User: What surface of the target does this nanobody cover?

Advisor: It covers a patch of strands and adjoining loops, mixing charged and aromatic side chains, on a ricin B lectin domain-containing protein from Actinosynnema sp. ALI-1.44. All structures and outcomes here come from computer prediction, with no laboratory measurement behind them.

User: These are the starting sequences, numbered sequentially along each chain rather than by an antibody scheme.

Target: MADDREVVENGVRGLCLDNSNEKVGDTKQIRVQVWGCHGNDNQRWDLDRDTGEIKQGDLCLDGFSKREGGDVVLWPCNGKEHQKWWRDGKRFRNGANHELCLDADARADVGNGTRVQLYWCRGDDHANQLWFVHDLD

Nanobody: QVQLQESGGGLVQAGGSLRLSCAASGTEFGRDQYGWYRQAPGKQREWVAGIYVGGSTAYADFVKGRFTISRDNAKNTVFLQMNSLKPEDTAVYYCNRQDLKNSDDSEPWGKGTQVTVSS

Modelled complex:
């Protein structure tokens, strides 16, 4: 019964994929960000190998906008392609458009509270699109 | 060490079919997702199709409806059935293995299998 959830660390090391618990604007979508790694529940993810979903409870990491620069949010799991993620090396490609990757927005310095978005997949020299999955003890 | 070997390529007329195979060894095949990629001369390698551990599939837009990815866990093999082939499908096709949870393993690319579609 060990906690089998994972921490998902960004290539700008020391920052982890983070459920902000804050809504995006007037929507019911929950903002996803990077934040200093601490391993609390809002930074622990269920990566479902069977489906390609990245989950917290019944909420899925969701690239519903399907466009570069669009927010990645948490939303109830619905089985749609934009809630599925393809592992490509250190990158996560979105299932609705495999040219788009999970991306910490690097228009400014990447740090606490940096939004997570979809962006065109780049190479290994773009640390903000690289992700490292770590087991929790 | 993981070894992936692609086969089944060849020369085919437009509209024809080929079935590619990717034999995997040195891995827990049932724990991995598998994908097919292709690379034409002078182009970047591009994703073609993928299959998750649970059997769900995904396809690039340019091949939807024409190609089918499948896996046979008993044979440790992934297949790509390619129908209605077009000259623009000409490329070297590669399979690759990924684990949704494991970011530290580099998967070496094999030599691939050449597909040539004549008009």
């Amino acid at each position: 019964m060990a906690d089998d959830r994972e921490v998902v660390e960004n290539g700008v090391r020391g920052l982890c994929l983070d459920n902000s618990n804050e809504k995006v604007g007037d929507t019911k979508q929950i903002r996803v960000q990077v934040w200093g790694c601490h391993g609390n529940d809002n930074q622990r993810w269920d990566l479902d190998r069977d489906t390609g979903e990245i989950k917290q409870g019944d909420l899925c990491l969701d690239g519903f906008s399907k466009r570069e620069g669009g927010d990645v949010v948490l939303w109830p799991c619905n089985g749609k392609e934009h809630q599925k993620w393809w592992r490509d090396g250190k990158r996560f490609r979105n299932g609705a458009n495999h040219e788009l990757c999970l991306d910490a927005d690097a228009r400014a310095d990447v740090g606490n509270g940096t939004r997570v978005q979809l962006y065109w997949c780049r190479g290994d020299d773009h640390a903000n699109q690289l992700w490292f999955v770590h087991d929790l003890d | 060490q993981v070894q992936l070997q692609e086969s089944g390529g060849g020369l085919v007329q437009a509209g024809g079919s080929l079935r590619l195979s990717c034999a995997a060894s040195g891995t827990e095949f049932g724990r991995d997702q598998y994908g097919w990629y292709r690379q034409a001369p002078g182009k970047q390698r591009e994703w073609v199709a993928g299959i998750y551990v649970g059997g769900s599939t995904a396809y690039a837009d340019f091949v939807k409806g024409r190609f089918t990815i499948s896996r046979d866990n008993a044979k440790n093999t992934v297949f790509l059935q390619m129908n209605s082939l077009k000259p623009e499908d000409t490329a070297v096709y590669y399979c690759n293995r990924q684990d949704l949870k494991n970011s530290d393993d580099s998967e070496p690319w094999g030599k691939g299998t050449q597909v040539t579609v004549s008009s």

Each candidate edits the binder and is compared with the incumbent, the best design so far. What does p.Leu100Trp in CDR3 do?

Advisor: It ranks lower. Leucine nestles among target Leu47, Asp48, Arg49, Gly52 and Phe92. Tryptophan gives up Asp48 and reaches target Ile54 and Arg87, while binder Gln98 and Lys101 lose contacts. The larger ring may crowd its neighbours.

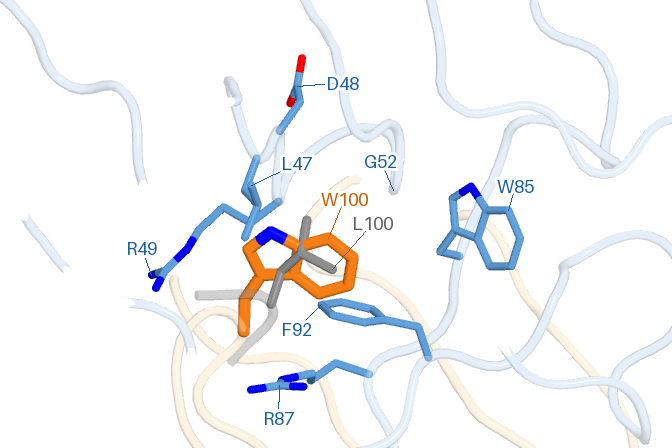
The p.Leu100Trp edit near target Leu47, Arg49 and Phe92, with the old side chain gray, the new one orange and target residues blue. Here and below, any dashes link polar atoms that lie close in one sampled model; the discussion ignores those that don't recur across predictions.

User: And p.Asp104Phe, further along CDR3?

Advisor: The ranking is about the same, so the incumbent stays. Neither side chain holds a steady contact with the target, and the gains and losses elsewhere may offset each other.

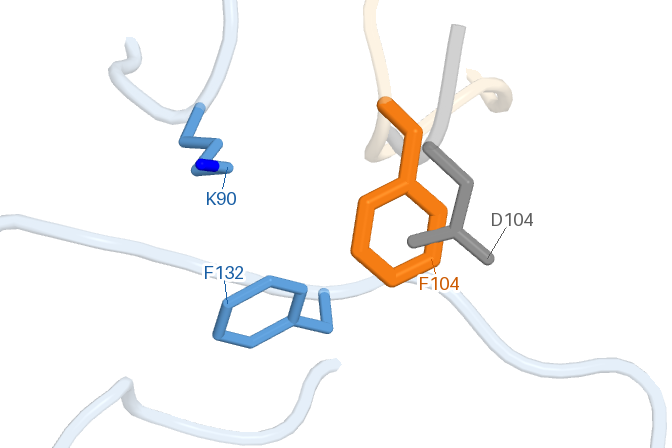
The p.Asp104Phe edit with target Lys90 and Phe132.

User: What about p.Val53Pro in CDR2 with p.Asn102Gln in CDR3?

Advisor: This candidate ranks higher and becomes the incumbent. Valine touches target Arg49 and Asp50, and proline keeps only Asp50. Asparagine grazes target Arg87, whereas Gln102 hydrogen-bonds to it through the binder's backbone. That bond or a stiffer CDR2 could help, but the pairing hides which edit matters.

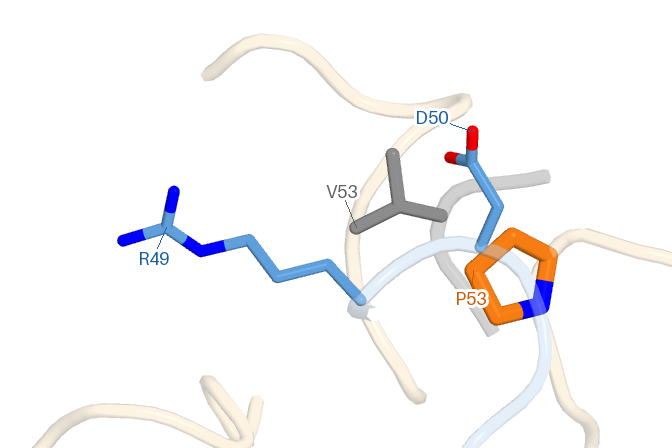
The p.Val53Pro edit with target Arg49 and Asp50.

User: How does p.Lys101Arg in CDR3 fare?

Advisor: It is predicted to diminish binding. Both side chains form a salt bridge with target Glu6 and lie against target Leu47 and the like-charged Arg49, so the contacts leave the drop unexplained.

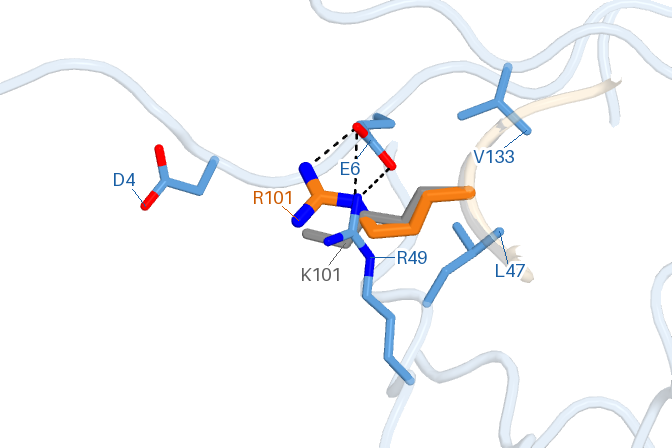
The p.Lys101Arg edit with target Glu6, Leu47 and Arg49.

User: Suppose p.Ile51Pro in CDR2 comes with p.Asp105Gln in CDR3?

Advisor: The pair ranks far lower. Position 51 only brushes target Trp86 either way, and Gln105 reaches target Lys90 where aspartate had no steady partner. However, binder Gln33 loses target Trp86 and Arg87. Proline may distort the base of CDR2, though its effect is not isolated.

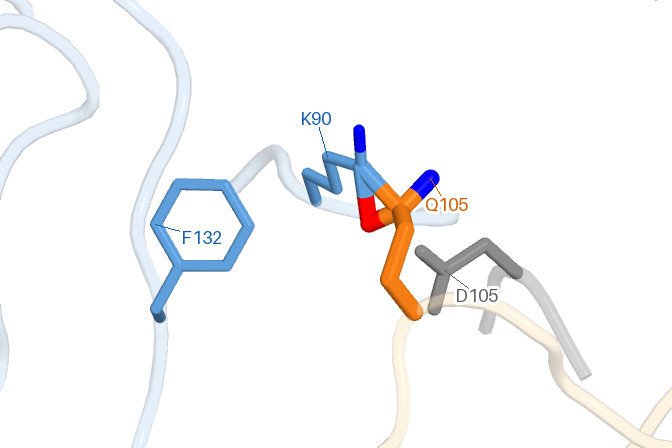
The p.Asp105Gln edit with target Lys90 and Phe132.

User: What happens with p.Asp99Trp in CDR3?

Advisor: Predicted binding diminishes sharply. Aspartate forms a salt bridge with target Arg49, which neutral tryptophan cannot do. The complex has no reliable modelled arrangement, so the new contacts are unknown.

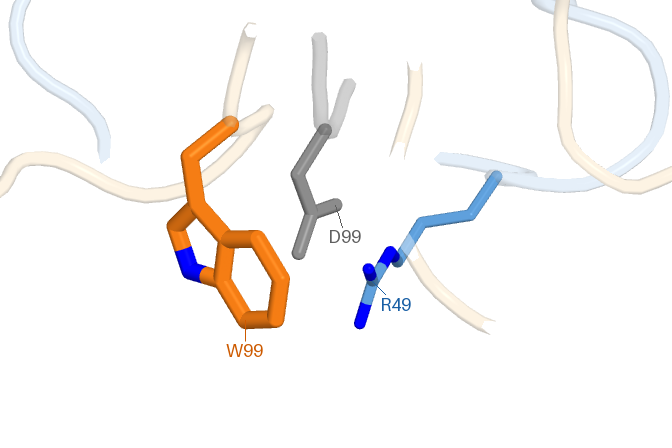
The p.Asp99Trp edit with target Arg49.

User: And shortening a CDR3 side chain with p.Gln102Ala?

Advisor: That is predicted to boost binding, and it is carried forward with Pro53. The hydrogen bond to target Arg87 survives because it uses the binder's backbone. Glutamine's side chain thus seems dispensable, although the contacts do not explain the gain: binder Tyr37 even loses its bond to target Asp88.

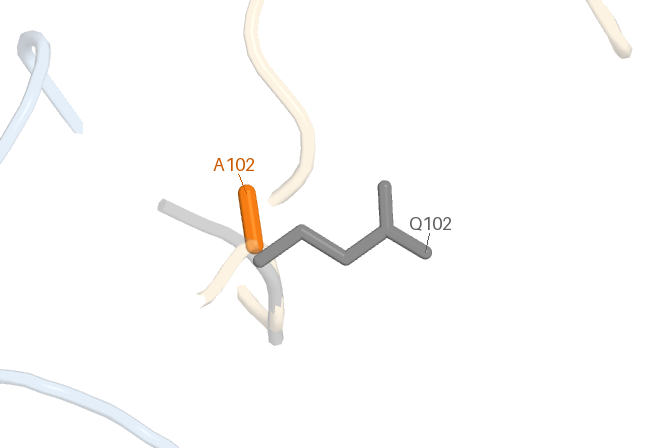
The p.Gln102Ala edit, with no target residue near enough to draw.

User: How does p.Leu100Trp do on this incumbent?

Advisor: It ranks far lower. Tryptophan trades target Asp48 for Arg87, and the binder shifts, with its Arg31 leaving target Arg49 and its Gln33 losing the backbone of target Trp85. The ring seems hard to fit in leucine's place.

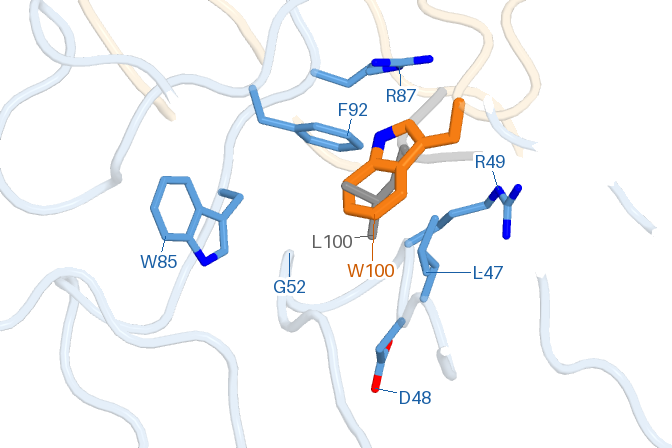
The p.Leu100Trp edit with target Leu47, Arg49, Arg87 and Phe92.

User: What of p.Arg31Thr in CDR1 plus p.Ser103Ile in CDR3?

Advisor: Together they are predicted to diminish binding greatly. Thr31 removes a like-charge pairing with target Arg49, but also most of the contact. Ile103 only skims target Val133, where serine sat snugly, and binder Gly54 loses its backbone bond to target Asp50. Either edit could be responsible.

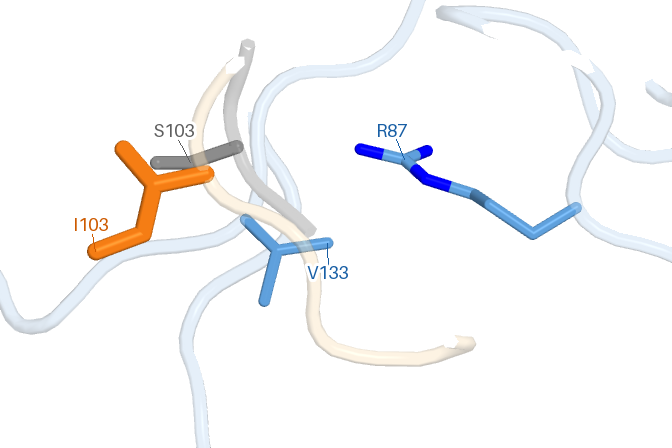
The p.Ser103Ile edit with target Arg87 and Val133.

User: And p.Gln33Leu in CDR1 with p.Gln98His in CDR3?

Advisor: This candidate ranks much lower. Gln33 hydrogen-bonds to the target backbone at Trp85 and Arg87, and Gln98 does so at Gly89. Both replacements make only faint contact. Exposed backbone plausibly suits glutamine's amide, though the two losses cannot be separated.

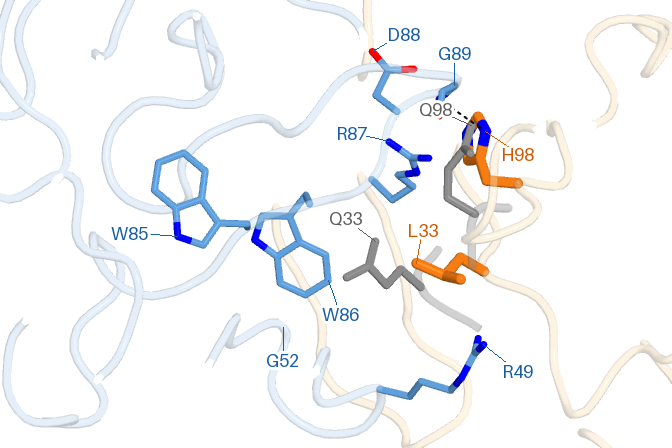
The p.Gln98His and p.Gln33Leu edits with target Trp85, Trp86, Arg87 and Gly89.

User: With Ala102 in place, what does p.Lys101Arg do?

Advisor: It ranks far below the incumbent. Arginine keeps lysine's contacts with target Leu47 and Arg49, adding a salt bridge to target Asp46 and a bond to the Leu47 backbone. Binder Arg31 loosens from Arg49, but that hardly explains so large a drop.

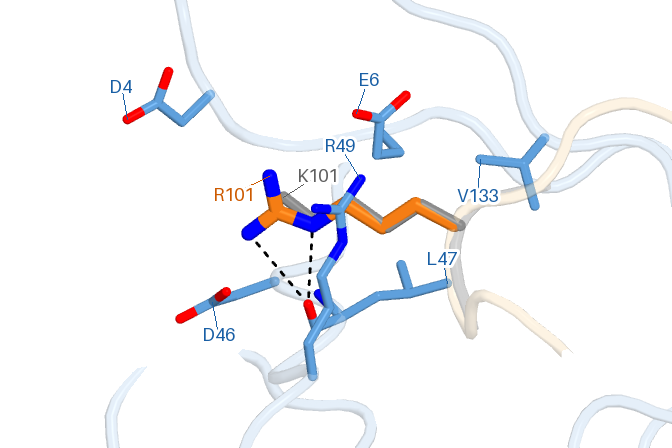
The p.Lys101Arg edit with target Asp46, Leu47 and Arg49.

User: What about removing a side chain with p.Asp99Gly?

Advisor: A steep fall in binding is predicted. The salt bridge to target Arg49 vanishes, the binder shifts, and glycine merely grazes target Arg87, Gly89 and Lys90. Since large and tiny replacements both lose, the missing negative charge is a likely cause.

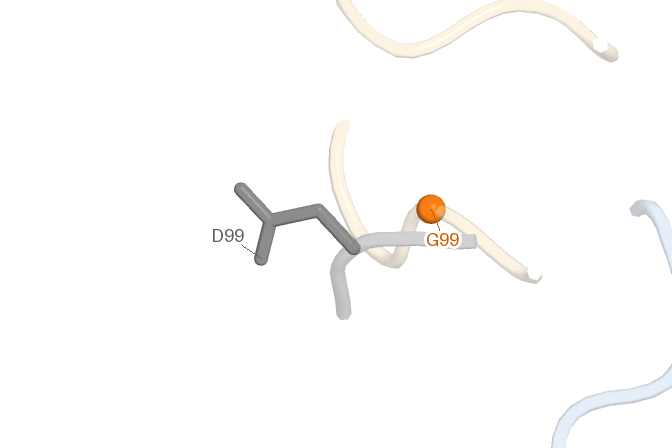
The p.Asp99Gly edit, with the old binder overlaid on the new pose and no target residue near enough to draw.

User: How about p.Pro53Gln in CDR2 with p.Glu107Asn in CDR3?

Advisor: They rank lower. Proline rests against target Arg49 in the incumbent, while glutamine bonds to that residue's backbone and to target Asp50. Position 107 has no lasting contact either way. Lost loop rigidity or the altered charge might outweigh the new bonds.

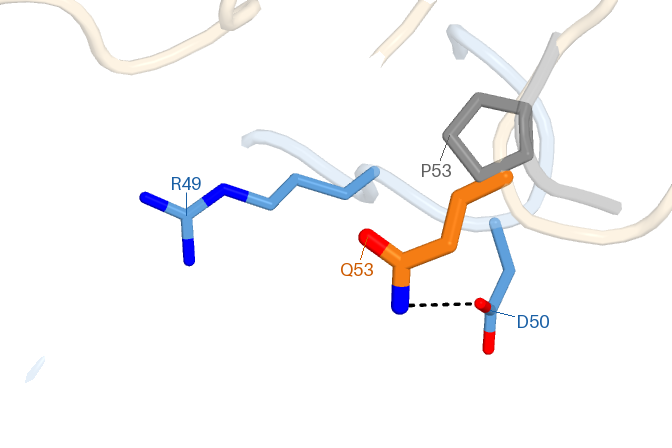
The p.Pro53Gln edit with target Arg49 and Asp50.

User: And p.Tyr52Gln in CDR2 with p.Ser103Tyr in CDR3?

Advisor: The combination is predicted to diminish binding. Tyr52 spans target Thr51, Gly52, Lys84, Trp85 and Trp86, while glutamine keeps only Trp86. Tyr103 extends serine's contact with target Val133 to target Arg13, Arg87, Phe132 and His134, but binder Gln33 loses target Trp85 and Trp86. Neither edit can be singled out.

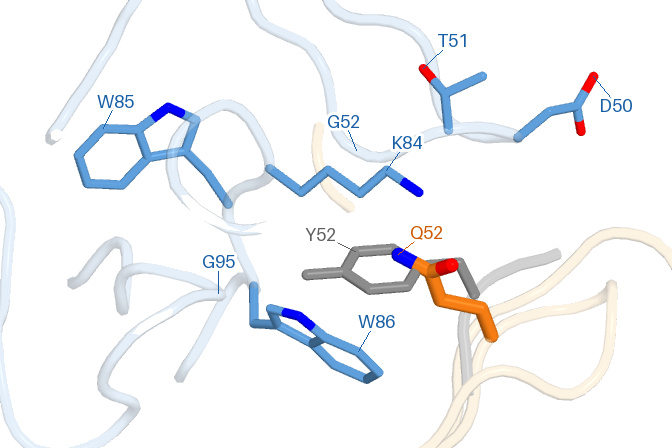
The p.Tyr52Gln edit with target Thr51, Gly52, Lys84, Trp85 and Trp86.

User: What does p.Tyr52Asn do alone?

Advisor: It ranks higher, giving a new incumbent. Asparagine also keeps only target Trp86 from tyrosine's broad footprint, while binder framework residues Tyr37 and Trp47 engage target Asp88. A shorter side chain may let the binder settle better, but those framework contacts also appear in lower-ranking candidates, so the cause is uncertain.

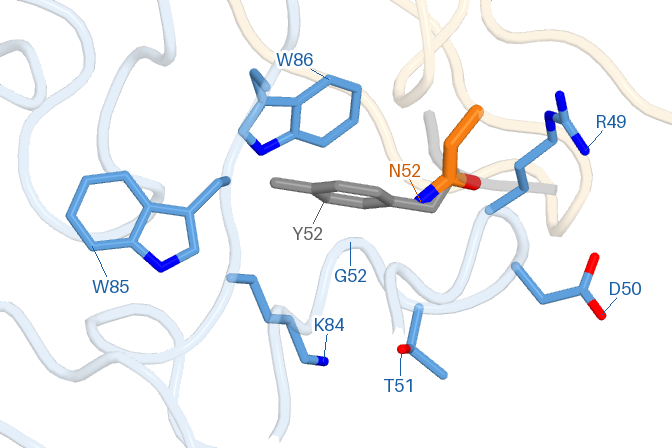
The p.Tyr52Asn edit with target Thr51, Gly52, Lys84, Trp85 and Trp86.

User: And p.Lys101Arg alongside Asn52?

Advisor: It ranks far lower. Lysine here bridges to target Glu6 and touches target Val133, and arginine loses both. Backbone bonds also vanish from binder Asp99 and Leu100 to target Arg87, and from binder Ala102 to target Val133. Lysine's slimmer tip may fit better.

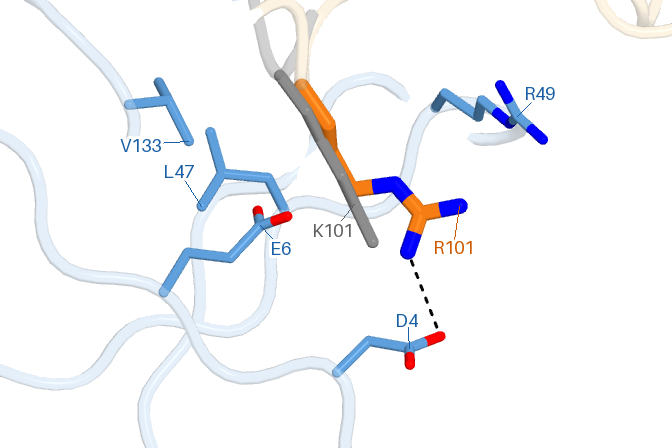
The p.Lys101Arg edit with target Glu6, Leu47, Arg49 and Val133.

User: What about p.Leu100Trp on that same incumbent?

Advisor: Binding is predicted to diminish. Tryptophan gains target Gly52 and Ile54 but loses Asp48. Binder Lys101 swaps target Leu47 and Arg49 for a salt bridge to target Asp135, and binder Asp99 loses its bond to target Arg87. Again, the bulk appears to unsettle nearby contacts.

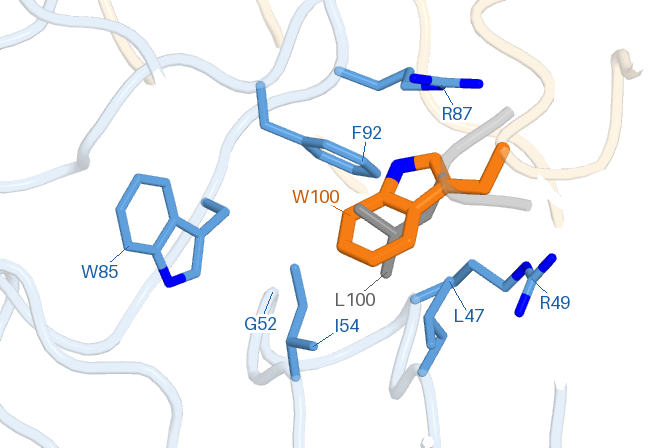
The p.Leu100Trp edit with target Leu47, Arg49, Ile54 and Phe92.

User: Which design comes out best overall?

Advisor: The incumbent carrying p.Tyr52Asn, p.Val53Pro and p.Asn102Ala, the last reached by way of glutamine. It ranks far higher than the start, and its interface is predicted with confidence.

Final nanobody: QVQLQESGGGLVQAGGSLRLSCAASGTEFGRDQYGWYRQAPGKQREWVAGINPGGSTAYADFVKGRFTISRDNAKNTVFLQMNSLKPEDTAVYYCNRQDLKASDDSEPWGKGTQVTVSS

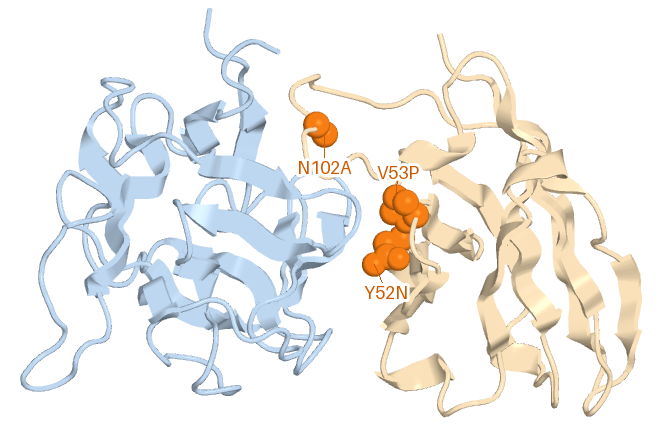
The whole final complex, with the target pale blue, the binder pale orange and side chains that differ from the start as orange spheres.

User: So what does this target want from a binder?

Advisor: The predictions favor a CDR3 with acidic Asp99 against target Arg49, medium-sized hydrophobic Leu100 between target Leu47 and Phe92, and Lys101 reaching target Glu6. Small Ala102 suffices for backbone bonds to target Arg87 and Val133, and Ser103 bonds to target Val133 and His134.

Around that core, they favor short, polar Asn52 beside target Trp86. Pro53, Gln33 and Gln98 look worth keeping, as does Ser103, though the evidence for each comes from paired edits. The binder's aromatic Tyr37 and Trp47 cover target Asp88 but go untested.

The predictions argue against removing the acid at binder position 99, tryptophan at 100 and arginine at 101. Extra contacts alone are a poor guide, since several candidates gain them and still rank lower.